Researcher: The target is a VOC family protein from Micropruina sp., with this sequence: MQLHHVQVIMPTGGDDGARAFWRDAVGLTEVTPPPELAGRPVRWFRAFDSSGAITLEVHVLADEQFVPARMAHPAILVDSVATLETLGERIASAGFELSWAQRTSFAGYQRFHCWDAFGNRVEVMTPTQ

The starting minibinder is: QEVHEFRAPSYKEAQAAVKRFLERRYGSPKERERNDGFFMRRDGDEYVATLPRSPEAARRLLR

In silico complex, binder last:
Amino acid sequence: MQLHHVQVIMPTGGDDGARAFWRDAVGLTEVTPPPELAGRPVRWFRAFDSSGAITLEVHVLADEQFVPARMAHPAILVDSVATLETLGERIASAGFELSWAQRTSFAGYQRFHCWDAFGNRVEVMTPTQ
Amino acid sequence: QEVHEFRAPSYKEAQAAVKRFLERRYGSPKERERNDGFFMRRDGDEYVATLPRSPEAARRLLR
């Protein structure tokens, strides 16, 4: 069994904030949802490997009653500590809050936590060794 | 009071200030790595890195 995608929630009208975080800071590609889902208040973002296969898909859905979860979050793997540090710098430099407080508390990994434009928690991590 | 604060015009400069502080405070690379759990935020044109002043403060500030 595999994870196909994760859905994250934003307030109505949050599209530019979602793009600033997922497209511009994290570096995902924005894609058009399938035609049968056209007109829904959702933005789709993907990561690809070097062969063009989808490795991550994020849906950001607008909801008028949005409140960020305090603890619930996706965790995203990256391929090296160097990539993790570069990405953390890019996310924080874009103005998003970022914490290295849990950098080494998960044995076998390094990681940071960050928060998008709306207070959604996101974890980014890499295996070490 | 609960944190050491490091202000700089960029992420790299704020991070470098954290690293210099850790180098002065801890003699071993392992201790420096263990204590390099800084929080980063933006405040206007500045980047603000913070480190807990104590293990007790670290536990209270954990998110």

How does it sit?

Modeller: All structures and binding effects here are computed, and none is measured. The binder's first helix lays Y11 and K12 against a target helix around E89 and A92, and binder R42 and Y47 meet that helix's end at S93. Binder F38 and M40 form backbone hydrogen bonds with W100 and L98 in the target loop that follows. Further along, binder D36 pairs with target R103, while the binder's tail, L62 and R63, reaches target Q102, E97, W115 and R121.

Researcher: What happens with D to V at position 36 and R to D at position 42?

Modeller: Predicted affinity falls sharply, and the binder has no reliable placement. In the start, loop residue D36 forms a salt bridge with target R103, and strand residue R42 hydrogen-bonds to the backbone of target S93. Valine has no charge, and aspartate is short and opposite in charge to arginine. Either substitution could be responsible.

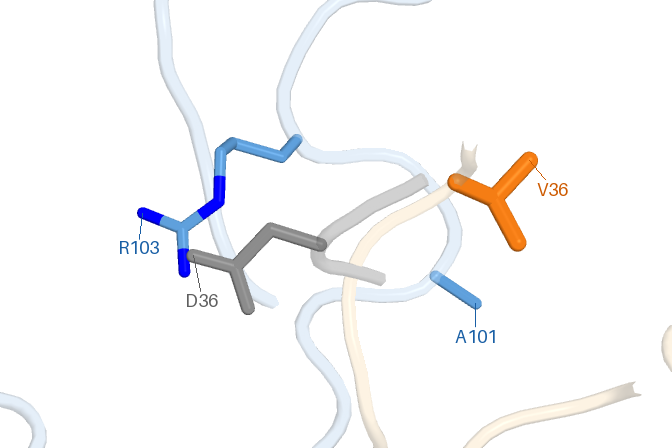
D to V at position 36, overlaid on the earlier pose near target A101 and R103, with the old side chain gray, the new one orange and target residues blue. Here and below, any dashes link polar atoms that lie close in one sampled model; a bond that most other predictions lack is treated as absent in the text.

Researcher: And Y to Q at position 11, with F to E at position 38?

Modeller: This step is predicted to be very damaging, leaving the pose uncertain. Binder Y11 rests on target G88, E89 and A92 and hydrogen-bonds to W100, which the binder's loop residue F38 also leans on. Trading both rings for polar side chains probably undoes that packing.

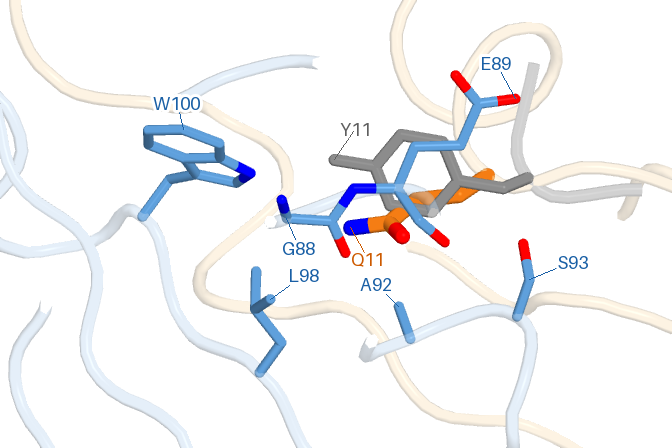
Y to Q at position 11, overlaid on the earlier pose near target G88, E89, A92 and W100.

Researcher: What about Y to K at position 11 alone?

Modeller: Computed binding goes down steeply, with no dependable pose. Lysine might seem a partner for target E89, but a flexible, charged chain probably cannot replace a flat ring lying against the helix.

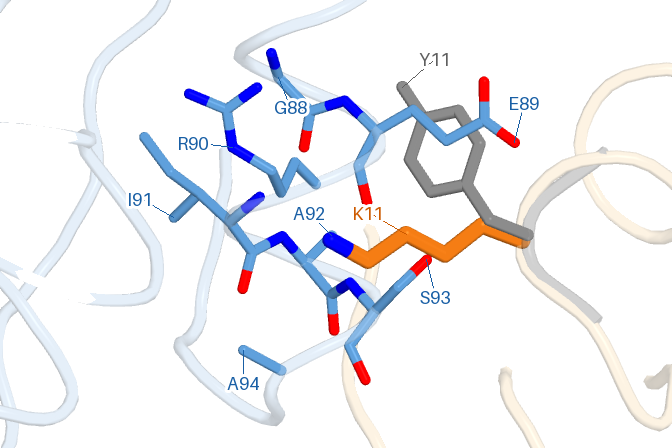
Y to K at position 11, overlaid on the earlier pose beside target residues G88 to A94.

Researcher: How does D to S at position 36 fare?

Modeller: It is predicted to be tolerated, with about the same result, so the start remains the current lead. Serine makes no lasting contact with the target, giving up the salt bridge, packing and backbone hydrogen bond to R103. That pairing looks dispensable, so its loss alone is unlikely to explain the first step.

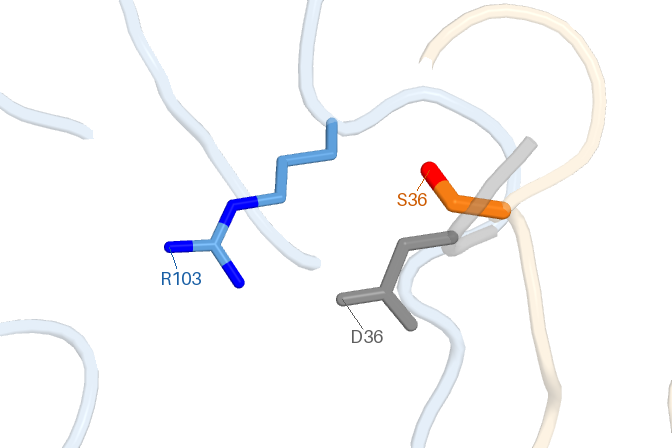
D to S at position 36, with target R103.

Researcher: And Y to F at position 11?

Modeller: The binder is far less likely to bind, by the model, and its position becomes unclear. Phenylalanine keeps the ring and lacks only the hydroxyl, which suggests that the hydrogen bond to target W100 matters a good deal.

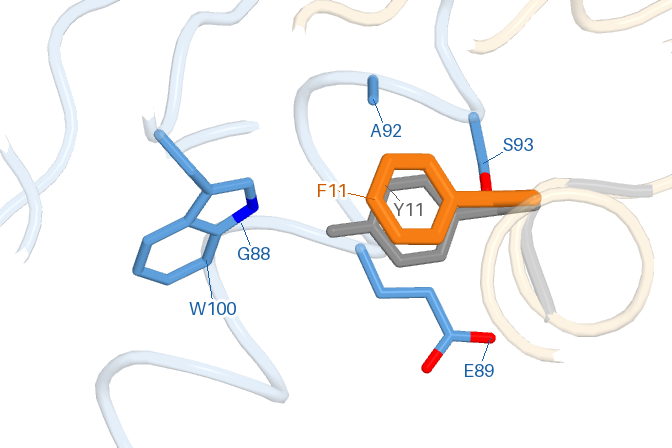
Y to F at position 11, overlaid on the earlier pose near target G88, E89, A92 and W100.

Researcher: What does S to T at position 54 do?

Modeller: Predicted affinity rises, and this becomes the current lead. Neither side chain at this binder loop position steadily touches the target. Elsewhere, binder L62 gains packing against target W115. The added methyl may adjust how the tail sits, but the contacts don't establish that.

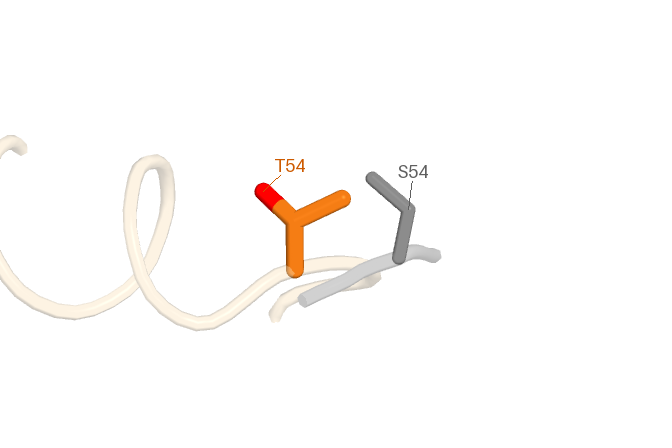
S to T at position 54, with no target residue close enough to draw.

Researcher: On that lead, what about Y to W at position 11 and R to Q at position 63?

Modeller: The pair is expected to reduce affinity greatly, and no convincing pose emerges. Tryptophan is bulkier than tyrosine and lacks its hydroxyl. At the binder's tip, R63 forms a salt bridge with target E97 and lies against W115, and neutral glutamine cannot keep that bridge. The two effects can't be separated.

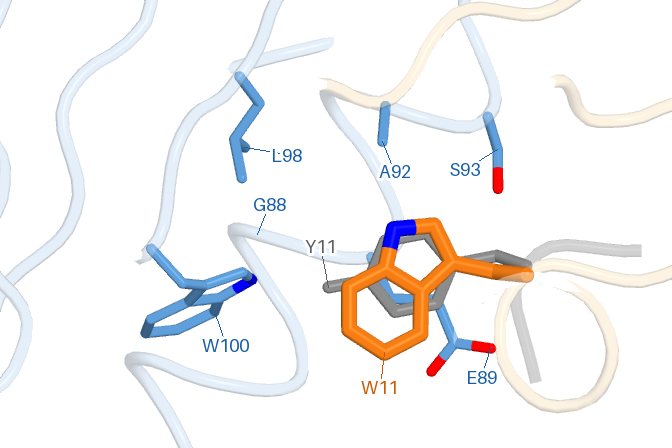
Y to W at position 11, near target G88, E89, A92 and W100.

Researcher: And F to V at position 38, with A to Y at position 58?

Modeller: Computed binding drops a long way, without a settled pose. Valine offers target W100 much less surface than binder F38 does. A58, in the binder's third helix, only grazes target A101, and a tyrosine there might crowd the interface.

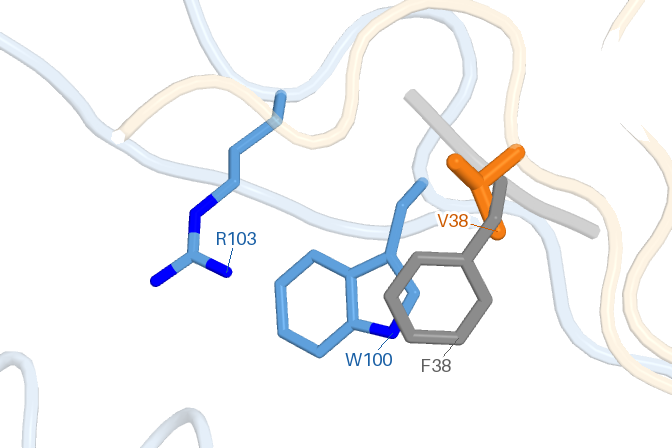
F to V at position 38, with target W100 and R103.

Researcher: What about F to W at position 38 and R to Y at position 42?

Modeller: This is predicted to be severely damaging, with no trustworthy placement. The larger ring may fit poorly against target W100, or tyrosine may miss the bond that binder R42 makes to the S93 backbone.

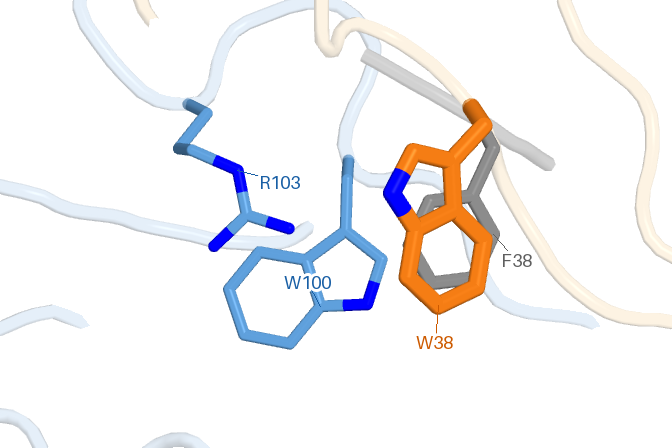
F to W at position 38, overlaid on the earlier pose near target W100 and R103.

Researcher: How about Q to S at position 1 and Y to F at position 47?

Modeller: Together they are expected to enhance affinity, and both join the current lead. Binder position 1 stays clear of the target. On the third strand, F47 lies against target S93 as Y47 did, and binder R42 regains a starting contact with target G95. The tyrosine's initial hydrogen bond to S93 is already absent in the preceding lead, so its hydroxyl may be expendable. Neither substitution can take sole credit.

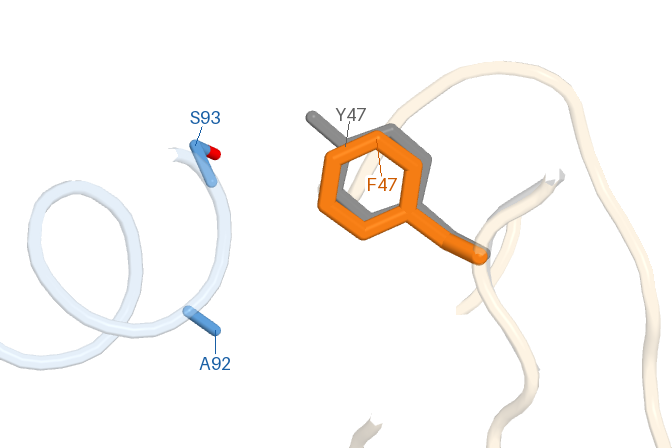
Y to F at position 47, with target A92 and S93.

Researcher: And R to L at position 59?

Modeller: Predicted affinity is essentially unchanged, and the substitution isn't kept. This site in the binder's third helix has no consistent target contact with either residue, which fits its indifference to losing a charge.

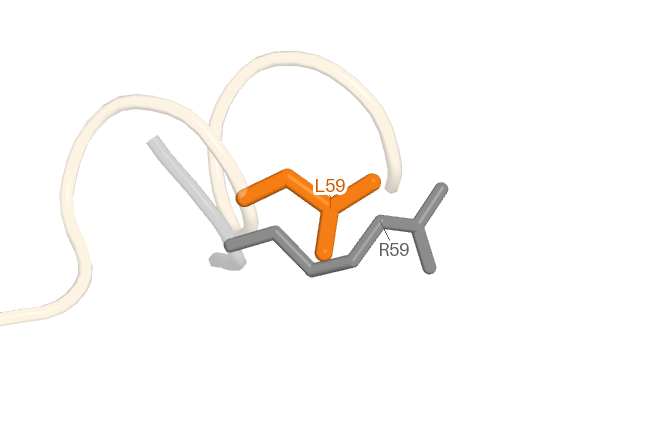
R to L at position 59, with no target residue close enough to draw.

Researcher: What follows from F to M at position 39 and F to G at position 47?

Modeller: Computed binding goes down heavily, and the pose is in doubt. Binder F39, on the second strand, covers target S99 and A101, and methionine is a more flexible stand-in. Glycine removes the ring touching target S93 and may also loosen its own strand, though this step doesn't isolate it.

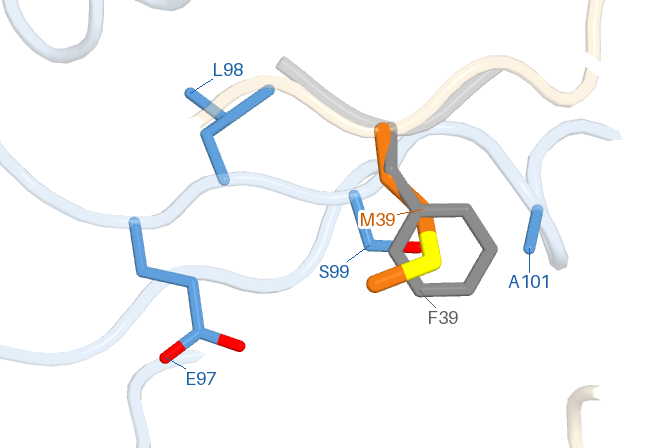
F to M at position 39, near target E97, L98, S99 and A101.

Researcher: And F to R at position 47, with L to Y at position 62?

Modeller: Predicted affinity falls, so the current lead stands. Binder R47 still touches target S93 and adds hydrogen bonds to the A92 and S93 backbone, while Y62 contacts A101 where leucine met Q102. Binder F39 gains target E97 and W115, but Y11 leaves G88. The lead's hydrogen bonds from binder Q15 to target E85 and binder E33 to target Q110 also vanish. The new contacts seem not to repay a shift across the interface.

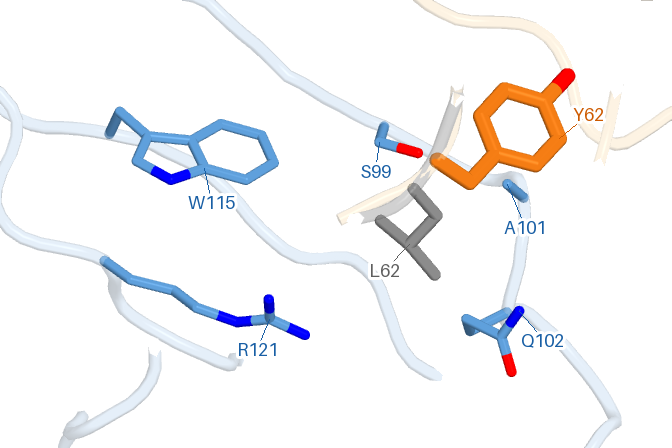
L to Y at position 62, near target S99, A101, Q102, W115 and R121.

Researcher: What about Y to F at position 11 together with L to K at position 62?

Modeller: This variant is less likely to bind, by the model. Binder F11 keeps target E89 and A92 but loses G88 and the hydrogen bond to W100, while K62 keeps Q102. Binder F39 and R63 gain contacts, but the Q15 and E33 hydrogen bonds go, as does D36's backbone bond to target R103. A pose survives here, so the hydroxyl looks valuable without being essential for docking in every background.

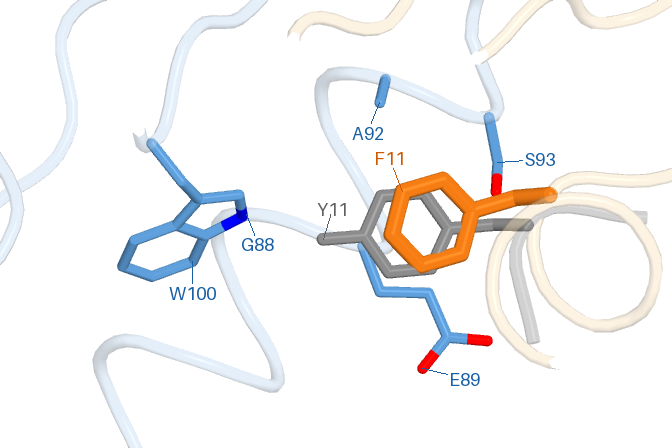
Y to F at position 11, with target G88, E89, A92, S93 and W100.

Researcher: And Y to F at position 11 with R to N at position 42?

Modeller: The combination is expected to reduce affinity drastically, with no clear pose. Besides the missing hydroxyl, asparagine may be too short to reach target S93 and G95. The phenylalanine does badly alone in an earlier step, so the cost at position 42 remains unknown.

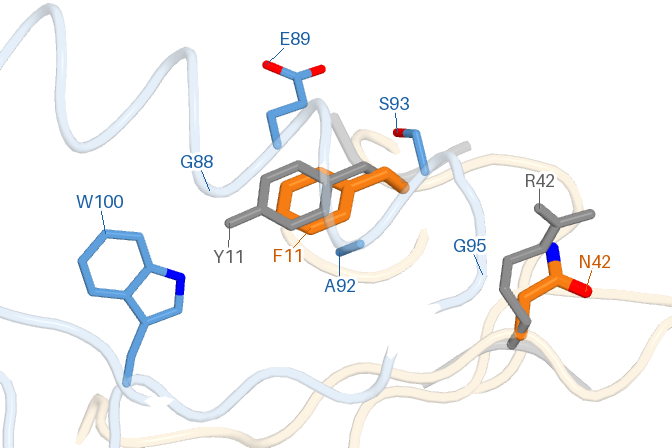
Y to F at position 11 and R to N at position 42, near target E89, A92, S93, G95 and W100.

Researcher: How do E to R at position 33 and D to W at position 36 fare?

Modeller: Predicted affinity falls a long way. In the binder's second helix, E33 touches target T104 and hydrogen-bonds to Q110, and arginine keeps neither contact. W36 lies against target R103 without the salt bridge or backbone bond. Binder Q15 loses target E85, although R42 gains packing on S93. Since serine is tolerated at position 36, tryptophan's bulk or the positive charge near R103 is a likelier cause than the lost bridge.

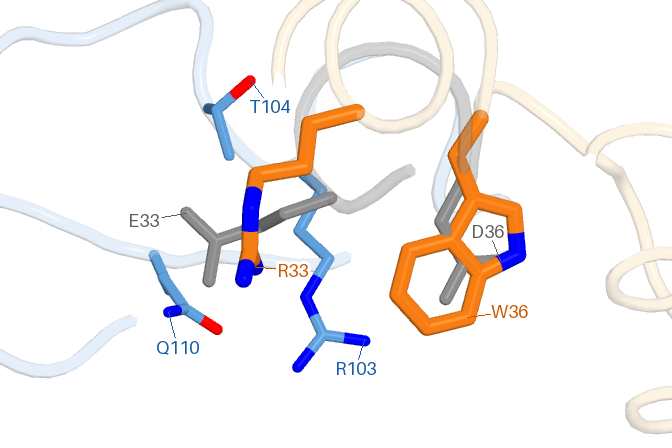
D to W at position 36 and E to R at position 33, with target R103, T104 and Q110.

Researcher: And F to H at position 21, with F to N at position 39?

Modeller: This step is predicted to be advantageous, and both substitutions are kept. Position 21, in the binder's first helix, has no stable target contact before or after. Binder N39 gives up target A101 but stays against S99 and now hydrogen-bonds to it. An amide plausibly suits that serine better than a nonpolar ring, though the histidine may also contribute.

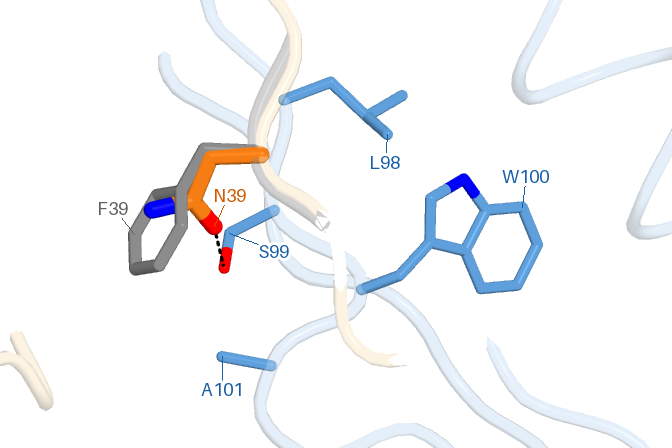
F to N at position 39, with target L98, S99, W100 and A101.

Researcher: Which design is best overall?

Modeller: That one, which carries S1, H21, N39, F47 and T54. Its predicted affinity is far above the start's, and its interface is modelled with confidence. The sequence is: SEVHEFRAPSYKEAQAAVKRHLERRYGSPKERERNDGFNMRRDGDEFVATLPRTPEAARRLLR

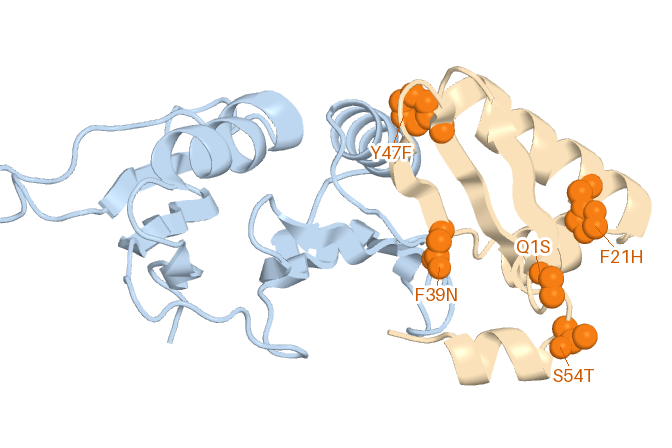
The final complex, with the target pale blue, the binder pale orange and side chains that differ from the start as orange spheres.

Researcher: So what does this target want from a binder?

Modeller: The predictions favor tyrosine at binder position 11, its ring against target G88, E89 and A92 and its hydroxyl available to W100. Every variant replacing it does worse, even with phenylalanine. They also favor backbone pairing from binder F38 and M40 to target W100 and L98, with F38's ring on W100.

The favored design has a small polar amide at position 39 facing target S99, a ring at 47 against S93, and arginines at 42 and 63 for the S93 backbone and E97. Binder L62 meets target Q102, while Q15 and E33 hydrogen-bond to E85 and Q110. These preferences are less certain, because those positions change only in combination or not at all. Threonine at 54 helps in the model without touching the target, and the salt bridge at 36 appears optional.

The predictions argue most firmly against replacing Y11, and more tentatively against altering F38 or R42, putting glycine at 47, or combining a positive charge at 33 with bulk at 36.